# Supplementary Note: Sequential Mutations in a Minibinder against a YhcH/YjgK/YiaL Family Protein

The target is a YhcH/YjgK/YiaL family protein from Aeromonadaceae.

Target sequence: MIFGNTESLSQALLPAALQHLLSRPELSLEALRAQADGLYELEGKQLFYMLSTNDTKPAAEMRSEFHQQYLDIQLVLDGVEGMAVGPRLVNPEQYAATKPDLYFTNDLTAENQMNLKAGDFVVFYPGEVHRPLCCVGAPAPVRKAVFKVDKTWLAQSTWL

Starting binder sequence: MSEKAKKVKRIIESMNLEEAELLYMALIALSDMGIGYDSDEEEIEIYLKAIDIAEEVIERKAAQ

Computed backbone of the complex, before any changes:
Amino acid sequence: MIFGNTESLSQALLPAALQHLLSRPELSLEALRAQADGLYELEGKQLFYMLSTNDTKPAAEMRSEFHQQYLDIQLVLDGVEGMAVGPRLVNPEQYAATKPDLYFTNDLTAENQMNLKAGDFVVFYPGEVHRPLCCVGAPAPVRKAVFKVDKTWLAQSTWL
Amino acid sequence: MSEKAKKVKRIIESMNLEEAELLYMALIALSDMGIGYDSDEEEIEIYLKAIDIAEEVIERKAAQ
């Protein structure tokens, strides 16, 4: 799990491929804010992102989740997102295999709270627990970009 | 499986490789956008089943 801000990208100590990705001018905070909500392909299903506007809700109404195939880069474009987060699960295979890359968990014992504002991002590696779209104060809309990065793409990436 | 889920299955199974890949990517990205958090059990079933079926279509079509 890596927390950072797009104005201090080098300070996040990202893997080289992810720092290169987020350094692209067309993926700057300003450039992403100018794009319409929707799905955007960068490397087919190995690397893509979605822009969406979503309502935040009280944390008790949200579910904690993790993925096993994709890394997330969750970047707030507008508004504020509260998020409960946890480290990689010790034994993620104890969860029922649903076949989609979405797993829910009720094990909240390791969760910590963070609040994301515009330009803030979090990288969630496979097995890292997160409970997104929590309100900070009253429920409000938040606009965010979610990048889906295939773990095999990341392992194979070069700076060519 | 619900009647809505059966209809969704038939629609997805008729897709070509490109259509199934686009749907899969959209559904995977939506997983972090509030889908399934306060949805009823049928909505969650349809959503998760659609991802699973789209992945199966991709695997079959890619092997041809």

The complexes described here are computed models, and every binding outcome is a prediction drawn from them, not a measurement.

## L48F + I51Q

This double mutant is predicted to weaken binding relative to the template, the best design so far, which here is the starting binder. Both mutations lie in helix 3. In the template, Leu48 packs against target Pro100 and Leu102, and Ile51 against target Pro100. The mutant's placement is too uncertain for its new contacts to be read. Polar Gln51 probably suits Pro100 less well than isoleucine, but the two effects cannot be separated. The template is unchanged.

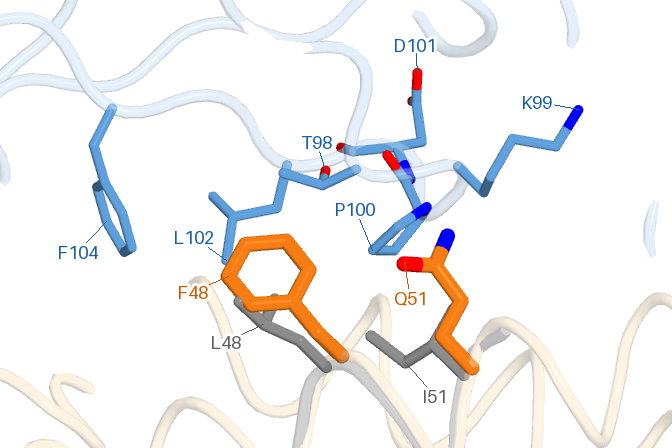
L48F and I51Q laid onto the earlier design's pose, with old side chains in gray, new ones in orange and target residues, including Pro100 and Leu102, in blue. Each close-up shows one of several predicted models, with close polar atoms joined by dashes; the text counts only contacts that most of the models share.

## M25F + D52Q

Predicted affinity decreases sharply with this pair, and the template stays in place. Met25, in helix 2, packs on target Leu39, Glu41, Lys45 and Phe48; Asp52, in helix 3, lies against target Lys99. The model gives no reliable pose for the mutant. Replacing Asp52 with neutral glutamine removes a negative charge beside a lysine, a plausible cost, though the larger ring at position 25 may matter as much.

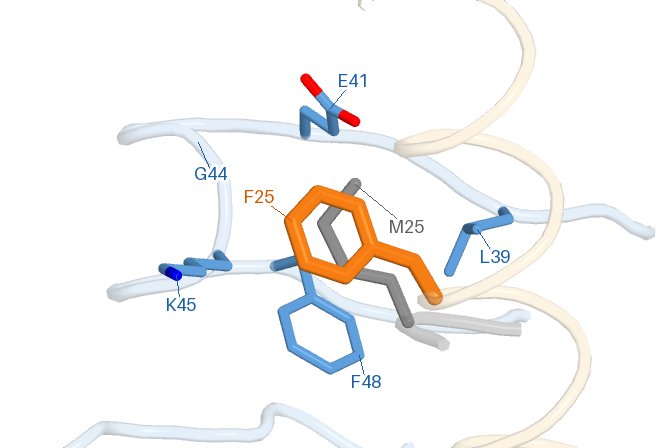
M25F beside target Leu39, Glu41, Gly44, Lys45 and Phe48.

## A29Q + G34M

The combination is predicted to be deleterious and is not carried forward. Ala29, in helix 2, packs on target Met50, while Gly34, in the loop after that helix, only grazes target Leu133. No dependable pose is available for the mutant. Glutamine is both larger and more polar than alanine, which may fit poorly against Met50; the contribution of Met34 remains unknown.

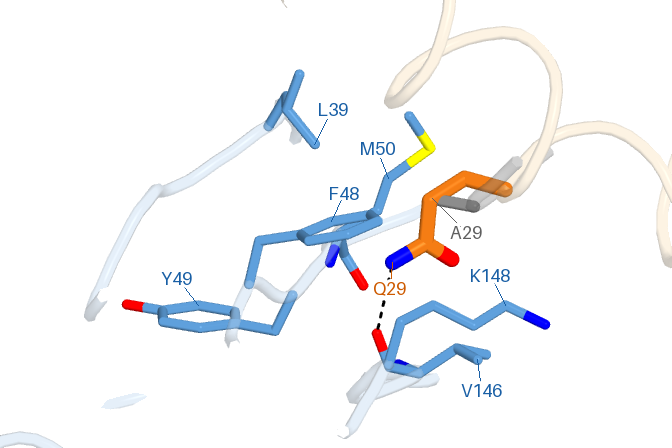
A29Q near target Leu39, Phe48, Tyr49, Met50, Val146 and Lys148.

## M33F

This single mutation is predicted to strengthen binding, and the mutant becomes the new template. Met33, near the end of helix 2, packs on target Met50, Ser52, Asn54, Lys144 and Val146. Phe33 covers the same residues, and its backbone adds a hydrogen bond to target Asn54. Elsewhere, Ser31 gains a hydrogen bond to target Glu65 and packing on target Phe104. With the packing at position 33 so similar, the contacts do not settle which change matters.

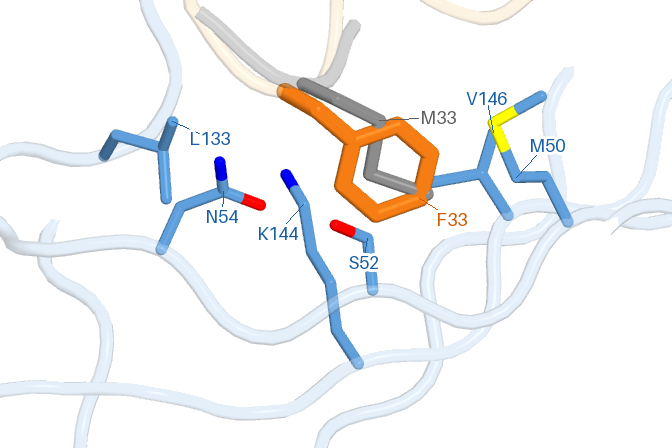
M33F among target Met50, Ser52, Asn54, Leu133, Lys144 and Val146.

## A26T + D52E

Together these mutations are predicted to be beneficial, and both are kept in the template. Ala26, in helix 2, has only slight contact with target Leu39 and Met50, whereas Thr26 packs on Met50. In helix 3, Asp52 packs on target Lys99 and Pro100; Glu52 retains the contact with Lys99. The second mutation preserves a negative charge beside a lysine, which is probably favorable, but the gain cannot be assigned to either residue alone.

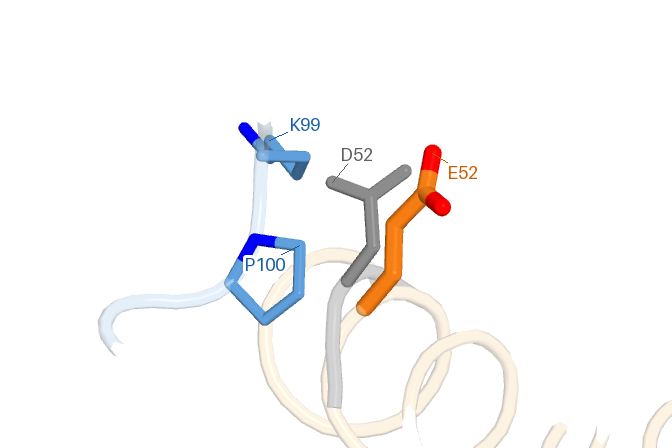
D52E beside target Lys99 and Pro100.

## I28R

Predicted affinity falls steeply in this mutant, so the template remains as it was. Ile28, in helix 2, packs on target Phe48, Tyr70 and Asp101. The arginine mutant has no trustworthy pose, leaving its contacts unresolved. The likely problem is a long, charged side chain where a compact nonpolar one had rested against two aromatic residues; any attraction to Asp101 evidently does not compensate in the prediction.

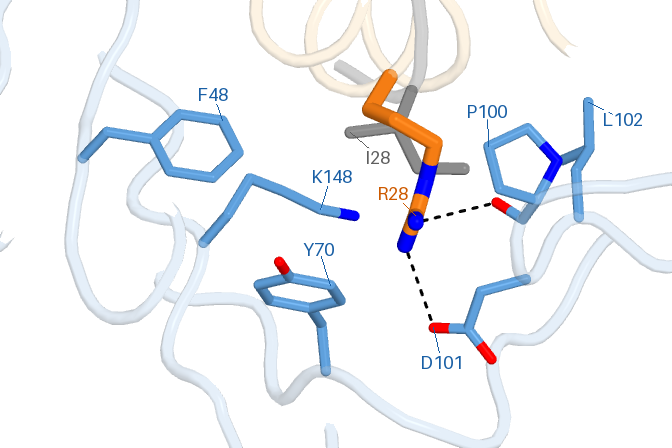
I28R near target Phe48, Tyr70, Pro100, Asp101, Leu102 and Lys148.

## I51K

This helix 3 mutation is predicted to weaken binding greatly, and it is discarded. Both Ile51 and Lys51 pack on target Pro100, but the binder shifts. Leu27 and Ile28 move onto Pro100, while Thr26 loses target Met50, Ile28 loses target Asp101 and Ser31 loses its hydrogen bond to target Glu65. A charged side chain is probably a poorer partner for Pro100 than isoleucine, even though contact persists.

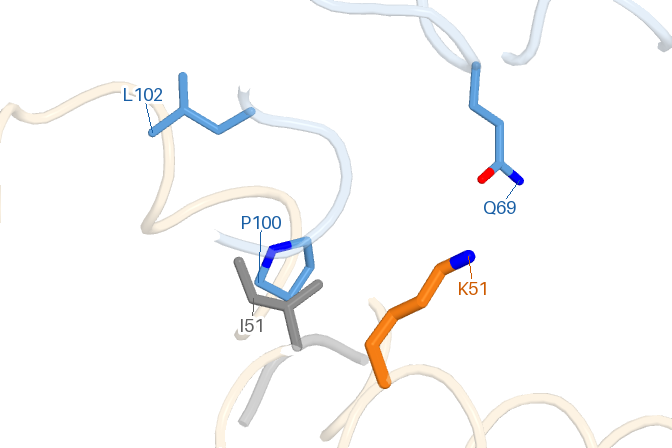
I51K near target Gln69, Pro100 and Leu102.

## S39Y

The mutation is predicted to be neutral, and the template is retained. Residue 39 sits in the loop before helix 3, where its backbone hydrogen-bonds to target Arg63. That bond survives the change to tyrosine. Neighboring Asp38 loses its salt bridge with target Lys57, without a visible penalty in the prediction. Since the backbone makes the contact at position 39, the identity of the side chain may matter little.

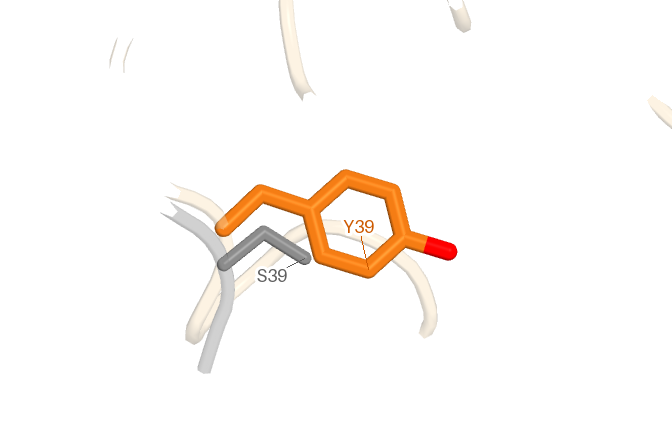
S39Y in close-up, with no target residue near enough to be drawn.

## F33A

Predicted affinity is essentially unchanged, and Phe33 stays in the template. Phe33 packs on target Met50, Ser52, Asn54, Lys144 and Val146, with a backbone hydrogen bond to Asn54. Ala33 has only faint contact with target Asn54 and Leu133. The binder shifts: Tyr24 exchanges target Lys45 and Tyr70 for Pro100, and Ile28 exchanges target Asp101 for Pro100 and Lys148. These new contacts may offset the loss, so the ring at position 33 does not appear indispensable.

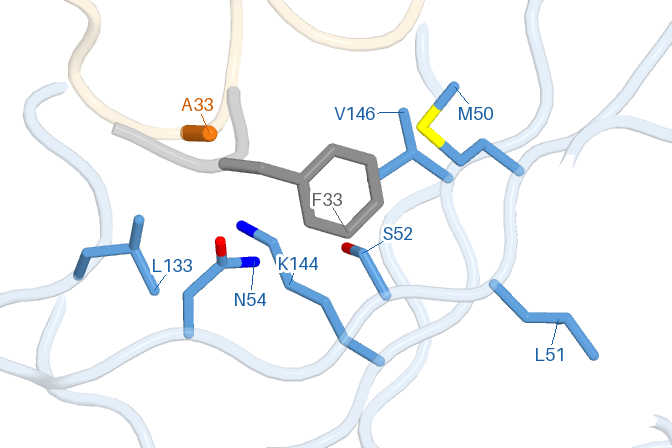
F33A among target Met50, Leu51, Ser52, Asn54, Leu133, Lys144 and Val146.

## M25H + D32I

This helix 2 pair is predicted to be strongly deleterious, leaving the template unaltered. Met25 packs on target Leu39, Glu41, Lys45 and Phe48. Asp32 forms a salt bridge with target Lys148 and hydrogen bonds to target Gln74 and His130, despite lying near the like charges of target Glu65 and Asp72. The mutant's pose is not reliable. Isoleucine cannot replace the charge of Asp32, a likely contributor to the loss, but histidine at position 25 is a second possible cause.

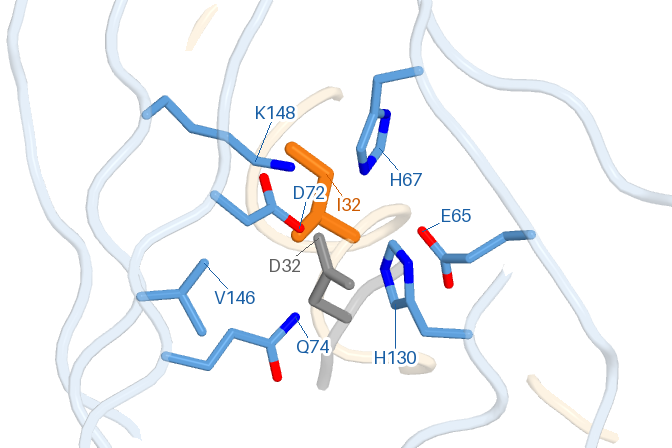
D32I laid onto the earlier design's pose, with target Glu65, His67, Asp72, Gln74, His130, Val146 and Lys148.

## Y37N + I58T

The double mutant is predicted to bind more strongly and becomes the template. Tyr37, in the loop after helix 2, packs on target Met62 and Arg63; Asn37 makes only marginal contact with target Arg63 and Lys99. Ile58, in helix 3, begins with a slight touch on target Lys45, and Thr58 has no lasting contact. Tyr24 and Leu27 now pack on target Pro100, while Tyr24 gives up Lys45 and Tyr70. Met25 trades target Leu39 for Gly44. These mixed changes do not explain the gain.

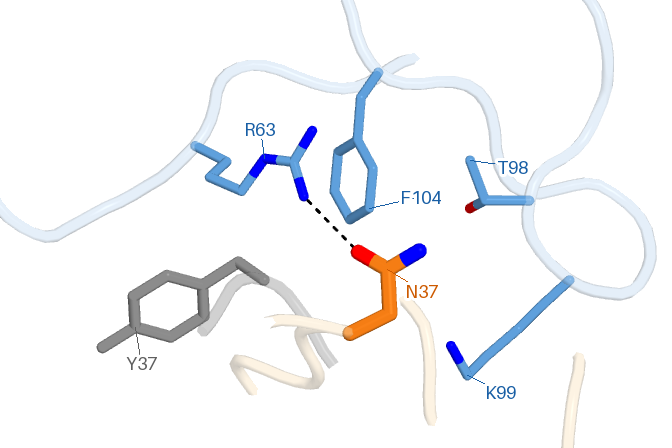
Y37N with the old binder laid onto the new pose, beside target Arg63, Thr98, Lys99 and Phe104.

## L22E

This mutation is predicted to strengthen binding, and Glu22 enters the template. Leu22, in helix 2, barely reaches target Leu39 and Glu41, and Glu22 barely reaches Leu39. The larger changes follow a shift of the binder: Tyr24 leaves target Pro100, packs on target Lys45 and hydrogen-bonds to target Tyr70. Glu21 comes close to the like charge of target Glu41. One plausible reading is that little nonpolar packing is lost at position 22, so a polar residue is tolerated there.

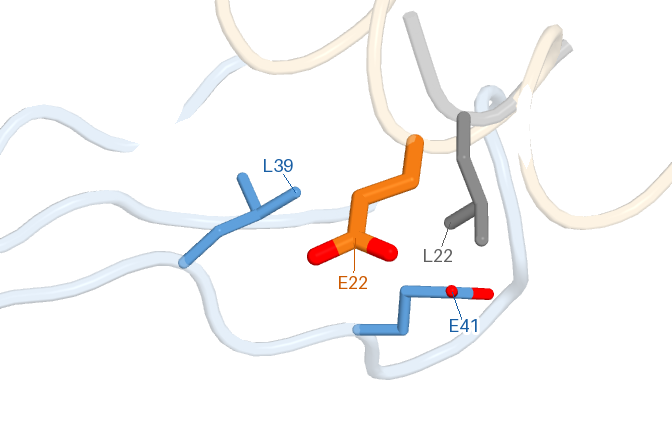
L22E near target Leu39 and Glu41.

## I28L + I44E

Binding is predicted to weaken with this pair, and neither mutation is adopted. In helix 2, Leu28 keeps the template's packing on target Phe48, Tyr70 and Asp101, adds Pro100, and gains a backbone hydrogen bond to target Lys148. In helix 3, Ile44 packs on target Arg63 and Phe104, but Glu44 has no steady target contact. Ser31 also loses its packing on Phe104. The lost nonpolar contact at position 44 is a likely factor, although the pair leaves the effect of Leu28 unresolved.

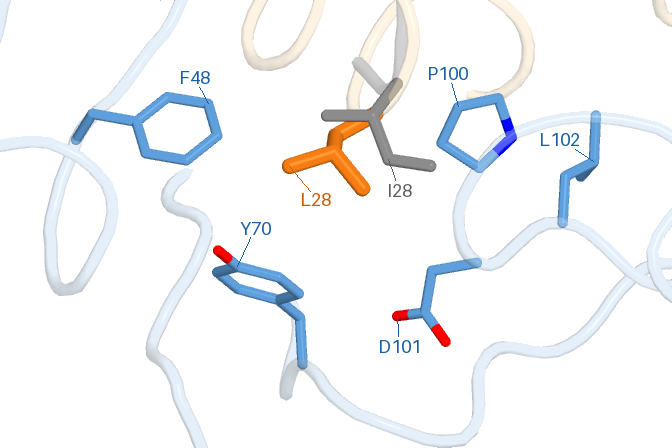
I28L beside target Phe48, Tyr70, Pro100, Asp101 and Leu102.

## I44A

Alone, this helix 3 mutation is predicted to be deleterious, and Ile44 is kept. Its packing on target Arg63 and Phe104 disappears when the side chain is shortened to alanine. The binder shifts as well: Tyr24 loses target Lys45 and its hydrogen bond to target Tyr70, whereas Glu21 gains a salt bridge with Lys45. The simplest inference is that alanine is too small to maintain the nonpolar contact made by isoleucine.

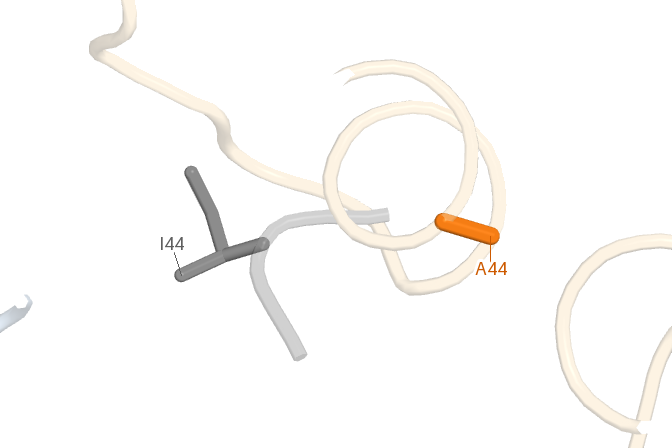
I44A with the old binder laid onto the new pose and no target residue near enough to be drawn.

## S31D + E55R

Predicted affinity drops heavily, and the template is not replaced. Ser31, in helix 2, hydrogen-bonds to target Glu65 and packs on target Leu102 and Phe104. Asp31 gains a salt bridge with target Lys148 and a hydrogen bond to target His67, but sits near target Glu65, Asp72 and Asp101. In helix 3, Glu55 packs on target Lys99, while Arg55 has no steady contact. Like-charge repulsion around Asp31 may contribute, but the loss cannot be divided between the mutations.

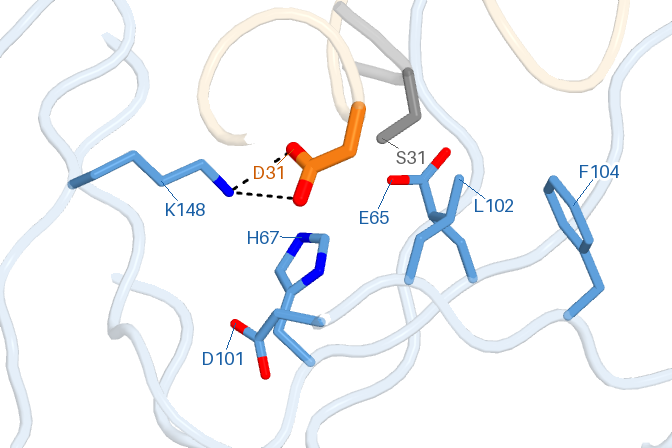
S31D near target Glu65, His67, Asp101, Leu102, Phe104 and Lys148.

## E22W + G34L

The pair is predicted to be highly deleterious, and the template stands. Trp22 packs on target Leu39, where Glu22 had barely touched it. In the loop, Gly34 has slight contact with target Met62 and Leu133, and Leu34 only brushes target Asn54. Thr26 loses packing on target Met50, and Ser31 loses both its hydrogen bond to target Glu65 and its packing on target Phe104. Extra contact at position 22 evidently does not rescue the combination, and the contacts do not identify the more harmful mutation.

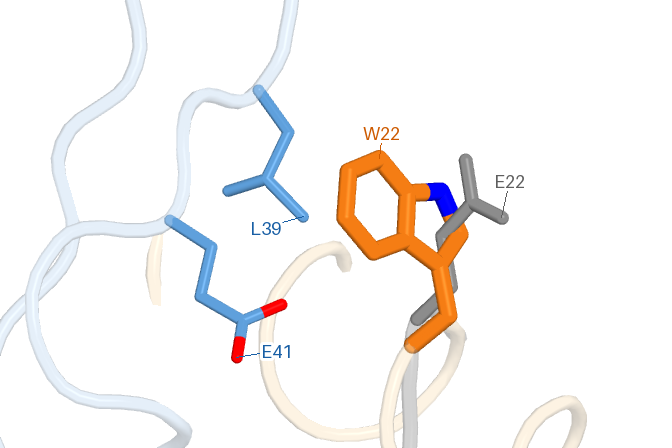
E22W beside target Leu39 and Glu41.

## M25R + E52D

This double mutant is predicted to weaken binding, so the template again remains. Arg25 still packs on target Leu39, Glu41 and Phe48, but no longer on Lys45. In helix 3, Asp52 barely touches target Thr98, Lys99 and Pro100, whereas Glu52 packs on Lys99. Ser31 also loses its hydrogen bond to target Glu65. The shorter acidic side chain may hold Lys99 less well, but the change at position 25 is equally open to blame.

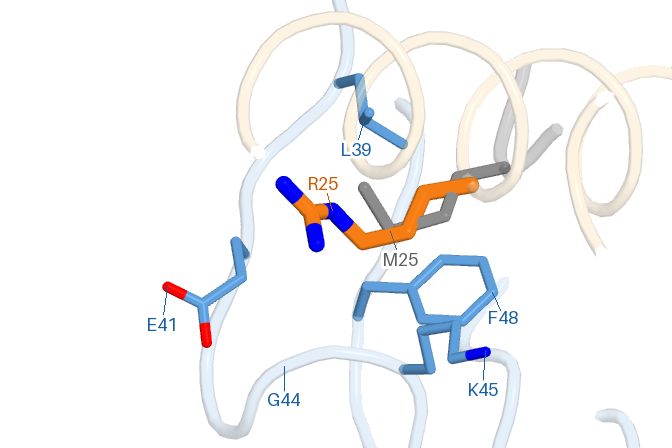
M25R near target Leu39, Glu41, Gly44, Lys45 and Phe48.

## Overall best design

The best design is the L22E mutant, which also carries A26T, M33F, Y37N, D52E and I58T. Its predicted affinity is far higher than that of the starting binder.

Best binder sequence: MSEKAKKVKRIIESMNLEEAEELYMTLIALSDFGIGNDSDEEEIEIYLKAIEIAEEVTERKAAQ

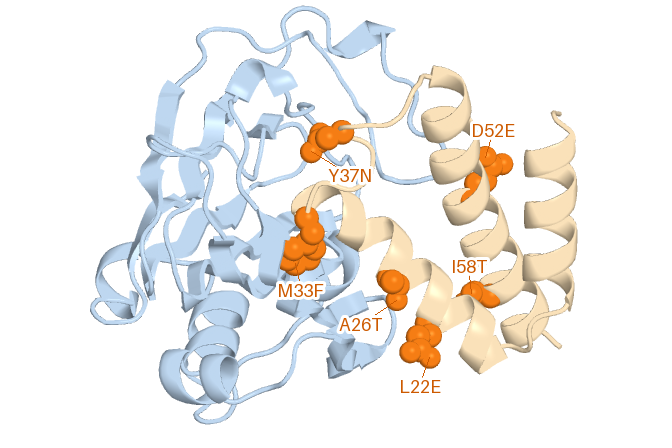
The whole complex, with the target in pale blue, the binder in pale orange and side chains that differ from the start shown as orange spheres.

## What this target wants from a binder

The predictions favor a helix 2 that places nonpolar side chains against the target while keeping a well-positioned acid. Ile28 suits the surface formed by target Phe48, Tyr70 and Asp101; arginine there is strongly disfavored, while leucine remains unresolved. Small Ala29 suits target Met50, although the evidence against glutamine comes from a pair. Met25 is the safest choice tested near target Leu39 and Phe48, but all its replacements arrived with other mutations. Asp32 appears valuable for its salt bridge with target Lys148, with the same reservation.

Helix 3 should present nonpolar side chains at positions 44, 48 and 51. Ile44 serves target Arg63 and Phe104, and shortening it to alanine alone is unfavorable. Ile51 should remain nonpolar against target Pro100, since lysine alone is strongly unfavorable. Leu48 is a reasonable partner for Pro100 and target Leu102, but its own contribution is not isolated. An acid at position 52 fits target Lys99, with glutamate the tentative preference.

Other positions allow more freedom or remain uncertain. Phenylalanine at position 33 improves on methionine in the starting binder, yet alanine performs similarly in a later template. Glutamate is favored over leucine at position 22, and tyrosine is tolerated at position 39. The benefits of Thr26, Asn37 and Thr58 are known only from pairs. Ser31 and Gly34 are best left alone for now, because their replacements appear only in unfavorable combinations.

Above all, the predictions advise against placing charge on the nonpolar contacts of Ile28 and Ile51, or assuming that an added contact must increase affinity.